Scientist: The target is the Holliday junction branch migration complex subunit RuvA, from a Clostridia bacterium.

Target sequence: MYAYIRGKLAHKDIDFVVVEAAGLGYEIWVSYETLSSLPPVGSEVKLYLYQVVKEDELALYGFGSAQEKQMFIKLISISGIGPKVALSILSGMNVSLLSTAILTGDVKLLAKVKGIGKKTAERIILELKESVGEDAVLLSAASVGVSSGSAVDTVCADALEALESMGLSRSDAYDKVLKARESTDNVAEIVRAVLKGWHTR

Starting minibinder: DERRRRRRAALRLLIRIMLRFLEEQKRKYKPNPEQDEKLPELMQKVFRQMAILAQVLEDATDEEMEEYMERFLEQFKKEVERIVQ

Predicted complex (target, then binder):
Amino acid sequence: MYAYIRGKLAHKDIDFVVVEAAGLGYEIWVSYETLSSLPPVGSEVKLYLYQVVKEDELALYGFGSAQEKQMFIKLISISGIGPKVALSILSGMNVSLLSTAILTGDVKLLAKVKGIGKKTAERIILELKESVGEDAVLLSAASVGVSSGSAVDTVCADALEALESMGLSRSDAYDKVLKARESTDNVAEIVRAVLKGWHTR
Amino acid sequence: DERRRRRRAALRLLIRIMLRFLEEQKRKYKPNPEQDEKLPELMQKVFRQMAILAQVLEDATDEEMEEYMERFLEQFKKEVERIVQ
Repeated sequence: MYAYIRGKLAHKDIDFVVVEAAGLGYEIWVSYETLSSLPPVGSEVKLYLYQVVKEDELALYGFGSAQEKQMFIKLISISGIGPKVALSILSGMNVSLLSTAILTGDVKLLAKVKGIGKKTAERIILELKESVGEDAVLLSAASVGVSSGSAVDTVCADALEALESMGLSRSDAYDKVLKARESTDNVAEIVRAVLKGWHTR
Repeated sequence: DERRRRRRAALRLLIRIMLRFLEEQKRKYKPNPEQDEKLPELMQKVFRQMAILAQVLEDATDEEMEEYMERFLEQFKKEVERIVQ
């Protein structure tokens, strides 16, 4: 199964592109969002791929990101949602907006996609919310403790917010966070250190 | 390995409980404009906090894990109730 393609963008059409690699032109179906984000024809591109092989169909579907490909795979796993419908959903809503709609149970927003009714929207939410939630946790981890170059210490801010989410008041946690911050740049280590002291009473 | 599996299973369960609670609260109270604005913001914040919690749980005892997850869920419920009511 092909994971991705890297090659020269040879052609753009309304809903597919051609990528040339090793002398072959691969016809690849893409969402409107992916299509609109591609560089000009002649540029080198990388697209993540999903290959469909059926008795009466051989097709390549392409994505600008691994996250978009994973969402496509999740969508086609739902009975009644095939590759064309899944691509239509991803053309109507980017992955971020779609994930948020699923996680908050926003049936109305999902049902605005052409060809998606209330029952299909409810099924998407029901079947995907847990896996989309797990993915959201993994994706969020990359931004933890990342400095923005401002005067605010993002490591301490993230640690304080996490401790508040576990019931510690800001006033109880602040000095302990600052002390632990002297020893580490890791948000989880700071949180763990503060909780250990609080847990023991 | 067994410990890591337990931690992943616990996080999966927490996600399930949180999403079920959110669904139940949205069903219980009628839609309002604050939900459309605040719930997406809350969920983005919550999943960021869960990413931190997951790392904290890697070295936690089973007793600590239960306590931390219970406290996290309690605060989440309060935040949801503030928005949907």

All structures and outcomes here come from computer prediction, not from measurement.

What does Arg16Leu+Glu67Gln do to the binder?

Colleague: Arg16, in the first helix, forms a salt bridge with the target's Glu130, and Glu67, in the third, hydrogen-bonds to its His199. The variant is predicted to weaken binding. Leu16 finds no stable partner and Gln67 only grazes the target's Thr200, so either lost polar contact could be responsible.

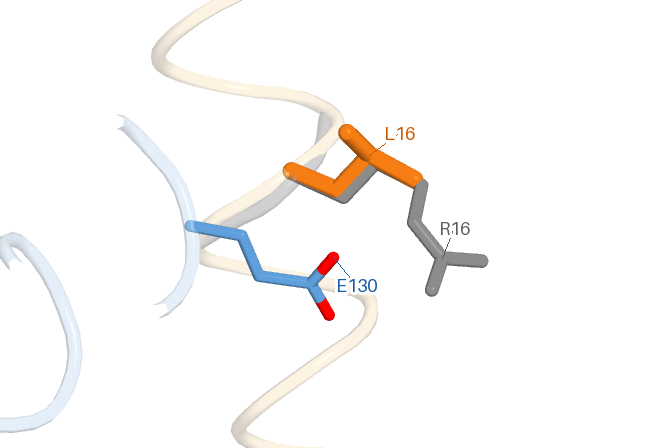
Arg16Leu beside the target's Glu130, with the old side chain gray, the new one orange and target residues blue. Only one of the repeated predictions is pictured each time, with dashes for its possible hydrogen bonds; only those that persist from model to model count as bonds in the text.

Scientist: What about Leu19Phe+Phe47Lys?

Colleague: Leu19 rests against the target's Leu103 and Lys129, while Phe47, in the second helix, covers its Leu103, Gly133, Ala136 and Val137. This is a far poorer predicted binder, with no reliable placement on the target. Burying a charge in that hydrophobic patch is probably costly, though the bulkier Phe19 may contribute.

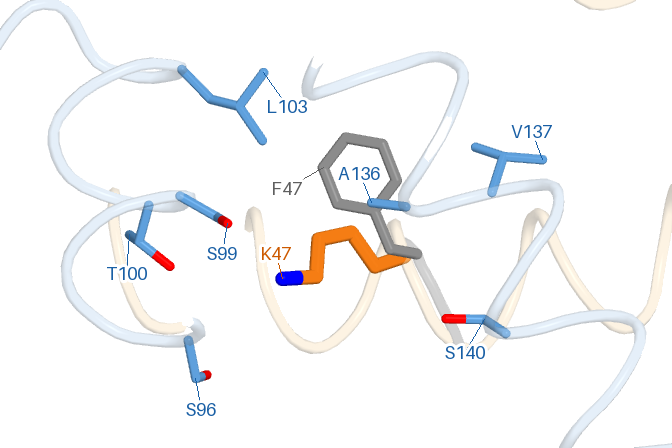
Phe47Lys with the target's Leu103, Ala136, Val137 and nearby residues.

Scientist: And Gln55Ala+Asp59Glu, further along the second helix?

Colleague: Gln55 packs against the target's Ala188 and hydrogen-bonds through its backbone to Arg192, which also pairs with Asp59. The change is computed to be unfavorable. Both links to Arg192 survive, but Ala55 no longer reaches Ala188. The lost packing or the longer acid might explain it.

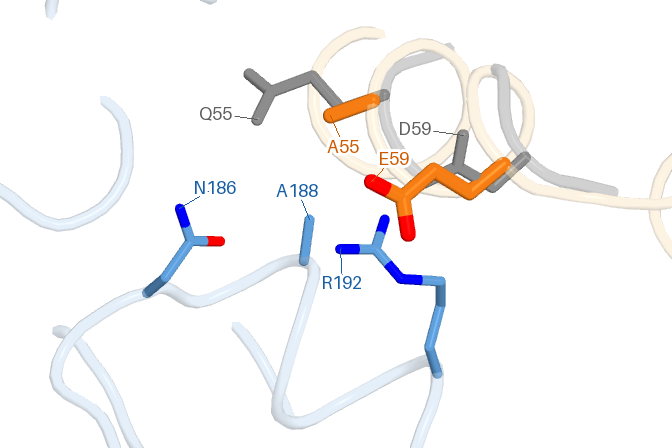
Gln55Ala+Asp59Glu near the target's Asn186, Ala188 and Arg192.

Scientist: How does Glu64Gln+Phe72Leu fare?

Colleague: In the third helix, Glu64 makes a salt bridge with the target's Lys196, and Phe72 lies against its Ser165. The pair is predicted to weaken binding greatly. The binding arrangement becomes too uncertain to read contacts from, so the lost charge and lost ring both remain suspects.

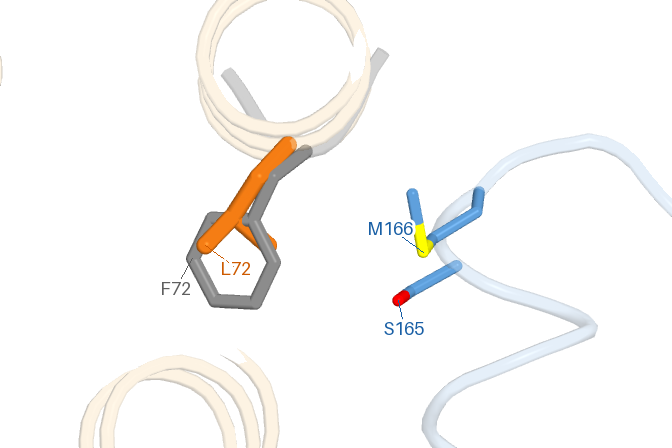
Phe72Leu beside the target's Ser165 and Met166.

Scientist: What happens with Lys45Tyr?

Colleague: Lys45, in the second helix, just brushes the target's Glu161. Predicted binding is essentially unchanged. Tyrosine packs against Glu161 and hydrogen-bonds to its backbone, but the binder's Arg48 loses the target's Val144, so the effects may cancel. The starting design remains the template.

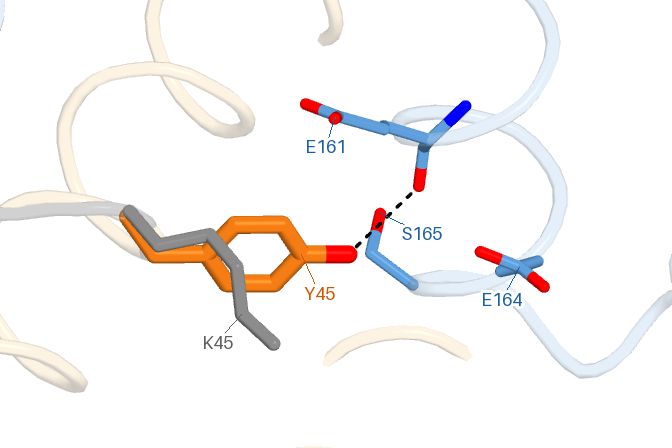
Lys45Tyr near the target's Glu161, Glu164 and Ser165.

Scientist: And Arg48Lys+Tyr68Leu?

Colleague: Arg48 hydrogen-bonds to the target's Ser143, touches Val144 and forms a salt bridge with Asp158. Tyr68, in the third helix, lies on the target's Met166 and Leu195. This is a better predicted binder and becomes the template. Lys48 keeps Val144 and Asp158, and Leu68 keeps both hydrophobic partners, although the Ser143 bonds and the Glu64 salt bridge disappear. Smaller side chains may fit more easily, but neither replacement can be credited separately.

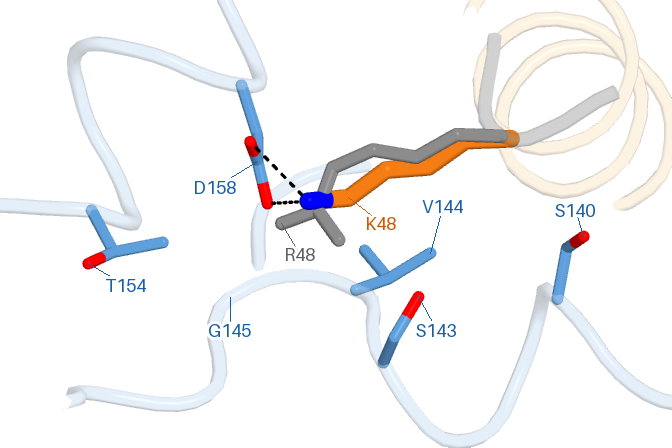
Arg48Lys with the target's Ser143, Val144, Asp158 and nearby residues.

Scientist: What does Arg16Lys+Met43Gln do on that template?

Colleague: Arg16 pairs with the target's Glu130, and Met43, in the second helix, packs against its Thr104. Together the replacements are computed to be unfavorable. Lys16 touches Glu130 without a salt bridge, and the more polar Gln43 only skims Leu103 and Thr104. Both variants at position 16 lose that bridge, suggesting arginine's reach helps, though neither isolates it.

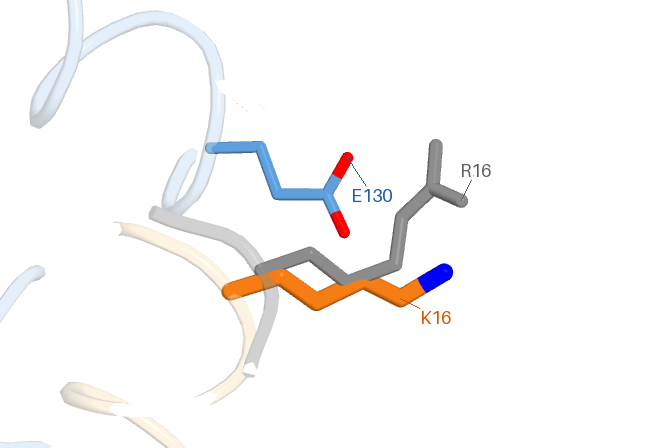
Arg16Lys beside the target's Glu130.

Scientist: And Lys26Met+Gln55Thr?

Colleague: Lys26, in the first helix, hydrogen-bonds to the backbone of the target's Thr104 and Gly105, while Gln55 contacts its Ala188 and Arg192. The result is a poorer predicted binder. Thr55 preserves those contacts, but methionine cannot donate the side-chain hydrogen bonds, making position 26 the likelier cause.

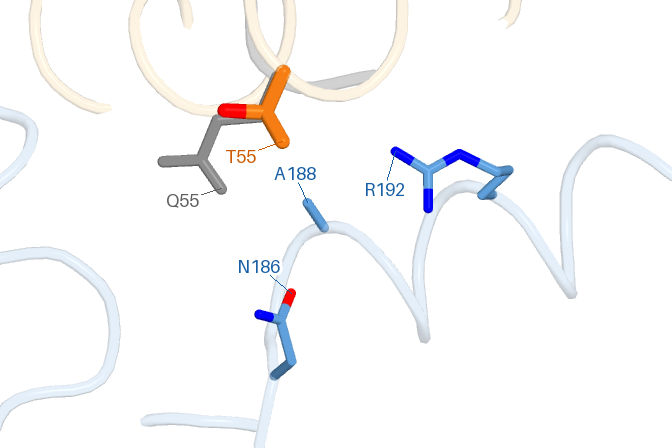
Gln55Thr near the target's Asn186, Ala188 and Arg192.

Scientist: What about Gln49Asn?

Colleague: In the template, Gln49 of the second helix touches the target's Glu161 and Ser165 and hydrogen-bonds to the Glu161 backbone. Shortening it is predicted to strengthen binding, so Asn49 joins the template. It sits against Ala162 and Ser165, while the binder's Ile52 trades the target's Asp158 for Val191. That better hydrophobic match may outweigh the lost hydrogen bond.

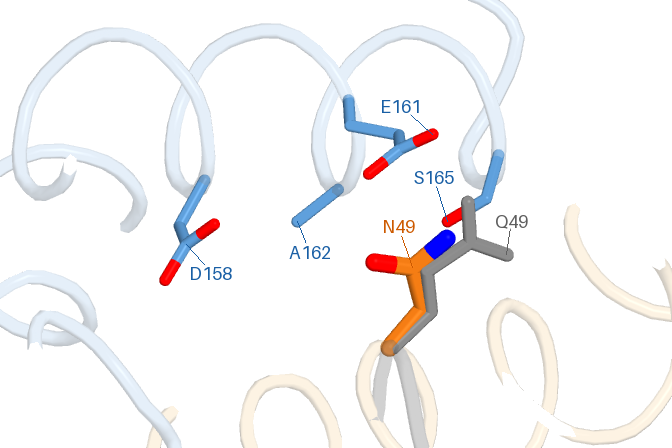
Gln49Asn among the target's Asp158, Glu161, Ala162 and Ser165.

Scientist: How about Leu53Phe, one helical turn along?

Colleague: Leu53 packs against the target's Met166. The replacement is computed to be unfavorable. Phenylalanine still touches Met166, but Ile52 loses the target's Val191, perhaps because the ring holds the helix away.

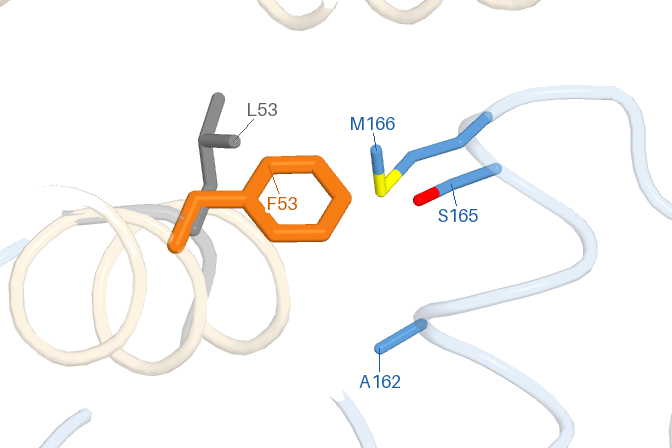
Leu53Phe near the target's Ala162, Ser165 and Met166.

Scientist: And Phe47Ile+Ala60Val?

Colleague: Phe47 spans the target patch from Leu103 to Val137, whereas Ala60 sits in a loop without a lasting target contact. This variant is a much poorer predicted binder. Ile47 keeps Ala136 and Val137 but loses Leu103 and Gly133. Val60 gains no partner, which points tentatively to position 47.

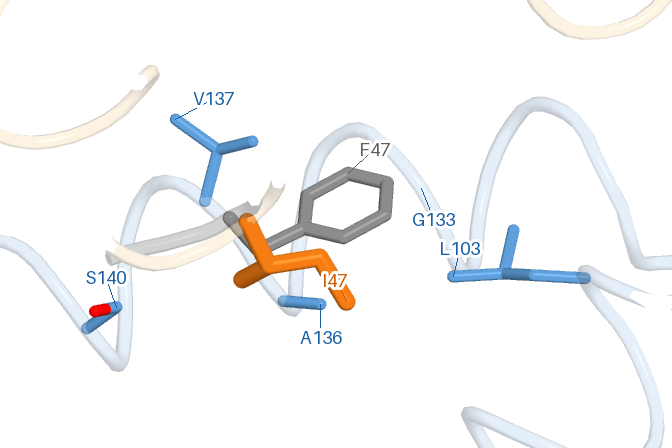
Phe47Ile with the target's Leu103, Gly133, Ala136, Val137 and Ser140.

Scientist: What does Phe47Ile do alone?

Colleague: It removes the same ring from that patch, and is predicted to weaken binding sharply. Isoleucine now touches Leu103 and Ala136 but misses Gly133 and Val137. Hydrophobicity alone seems insufficient: a branched side chain probably cannot cover the surface as a flat ring does.

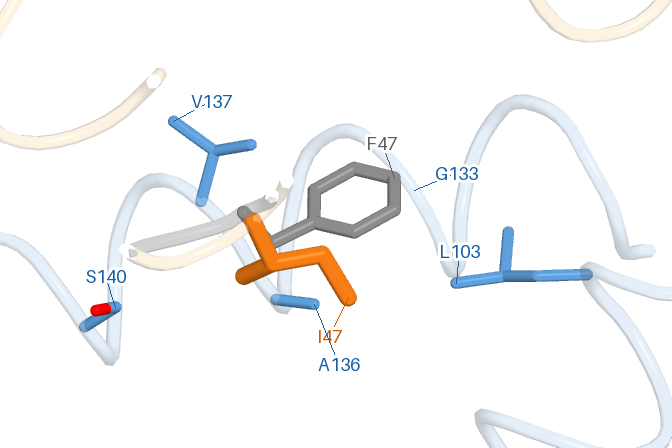
Phe47Ile beside the target's Leu103, Gly133, Ala136 and Val137.

Scientist: And Phe47Ile+Gln75Arg?

Colleague: Besides the Phe47 ring, this replaces Gln75, which lies in the third helix against the target's Ser165 and Gly167. The combination is computed to be strongly unfavorable. Arg75 gains a salt bridge with the target's Glu164, but Ile47 again misses Gly133. The new charge pair apparently cannot make up for the ring.

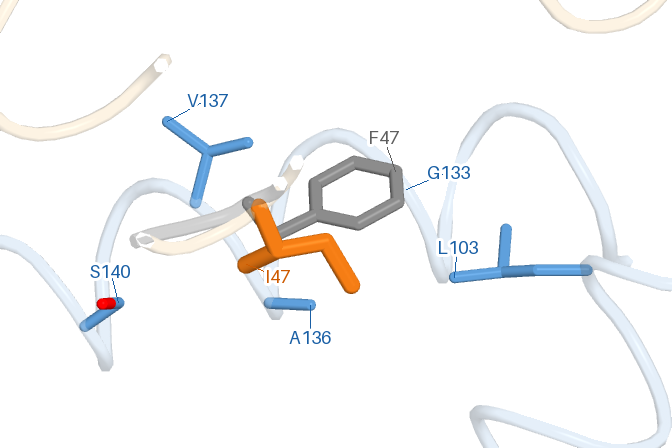
Phe47Ile near the target's Leu103, Gly133, Ala136, Val137 and Ser140.

Scientist: What about Gln75Glu?

Colleague: This puts a charge where Gln75 meets the target's Ser165 and Gly167. It is computed to be roughly neutral, and the template stays. Glutamate keeps the same contacts, probably because its shape is so similar.

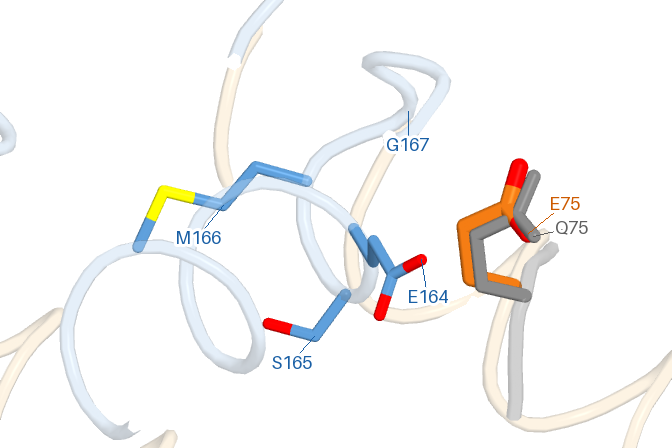
Gln75Glu beside the target's Glu164, Ser165, Met166 and Gly167.

Scientist: How does Phe47Tyr+Gln75Asn fare?

Colleague: It adds a hydroxyl to the ring on the target's Leu103 patch and shortens the side chain beside its Ser165 and Gly167. Predicted binding is far weaker. Tyr47 keeps the ring's contacts, and Asn75 retains only Ser165. The binder's Leu19 loses Leu103, and its Ala51 loses Val137 and Ser140. The hydroxyl may disturb neighboring packing, though Asn75 could share the blame.

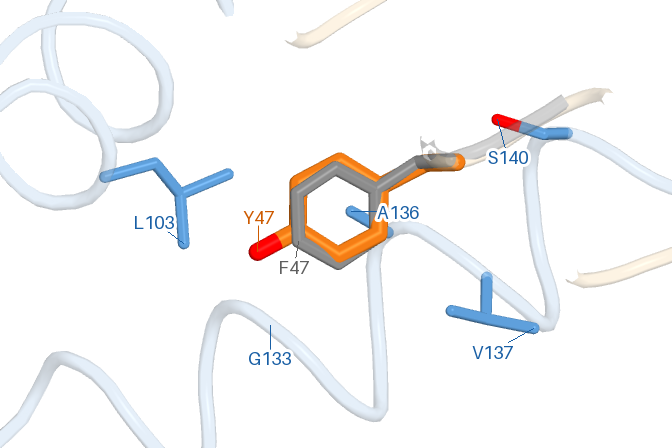
Phe47Tyr with the target's Leu103, Gly133, Ala136, Val137 and Ser140.

Scientist: And Pro40Gly?

Colleague: Pro40, in the second helix, rests on the target's Thr100. The variant is a far poorer predicted binder. Glycine hardly reaches Thr100 or Thr104, and the binder's Arg16 and Lys48 also lose packing. Removing proline's ring probably costs both contact surface and backbone rigidity.

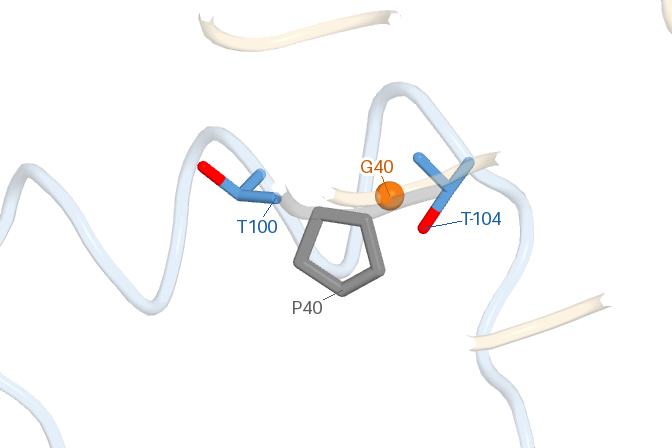
Pro40Gly beside the target's Thr100 and Thr104.

Scientist: What about Asp36Met+Pro40Gly?

Colleague: Asp36, earlier in that helix, sits near the like-charged Asp106 of the target, while Pro40 contacts Thr100. This pair is predicted to weaken binding greatly. Met36 removes the repulsion and packs against Thr104 and Asp106, but Gly40 still makes scant contact. The missing proline probably dominates.

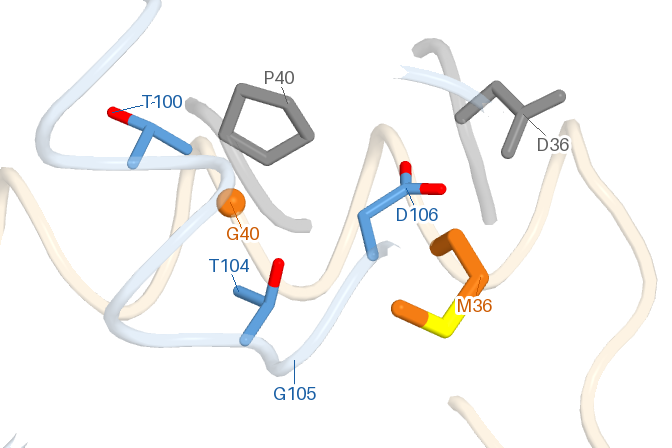
Asp36Met+Pro40Gly near the target's Thr100, Thr104, Gly105 and Asp106.

Scientist: Which design comes out best overall?

Colleague: The best predicted binder carries Arg48Lys+Gln49Asn+Tyr68Leu, and its interface is modelled with confidence.

Final sequence: DERRRRRRAALRLLIRIMLRFLEEQKRKYKPNPEQDEKLPELMQKVFKNMAILAQVLEDATDEEMEELMERFLEQFKKEVERIVQ

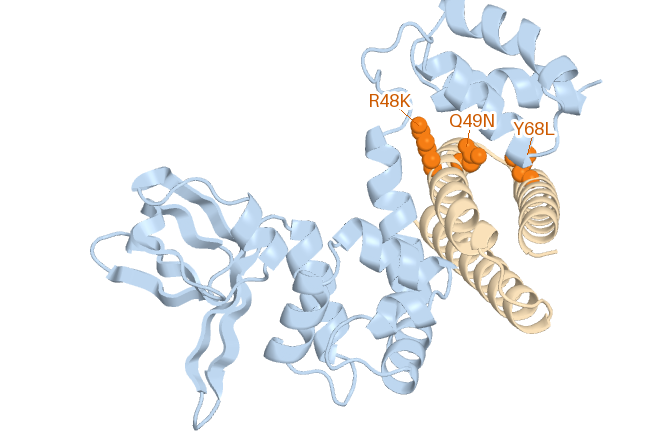
The final complex, with the target pale blue, the binder pale orange and side chains that differ from the start as orange spheres.

Scientist: So what does this target want from a binder?

Colleague: The predictions most clearly favor phenylalanine at binder position 47, over the target's Leu103, Gly133, Ala136 and Val137, and proline at 40, against its Thr100. Around the target's Ala162, Met166, Val191 and Leu195, they favor compact side chains: Asn49, Ile52, Leu53 and, with Lys48 facing Asp158, Leu68.

Less certainly, since the evidence comes from paired replacements, they favor keeping the binder's Arg16 opposite Glu130, Lys26 at the target's backbone, Asp59 opposite Arg192, and the packing of Leu19, Met43, Gln55 and Phe72. Binder positions 45 and 75 tolerate some change.

They argue against branched, charged or hydroxyl-bearing replacements at 47, glycine at 40 and a bulky ring at 53. Added hydrogen bonds or salt bridges count for little in these models when the central packing suffers.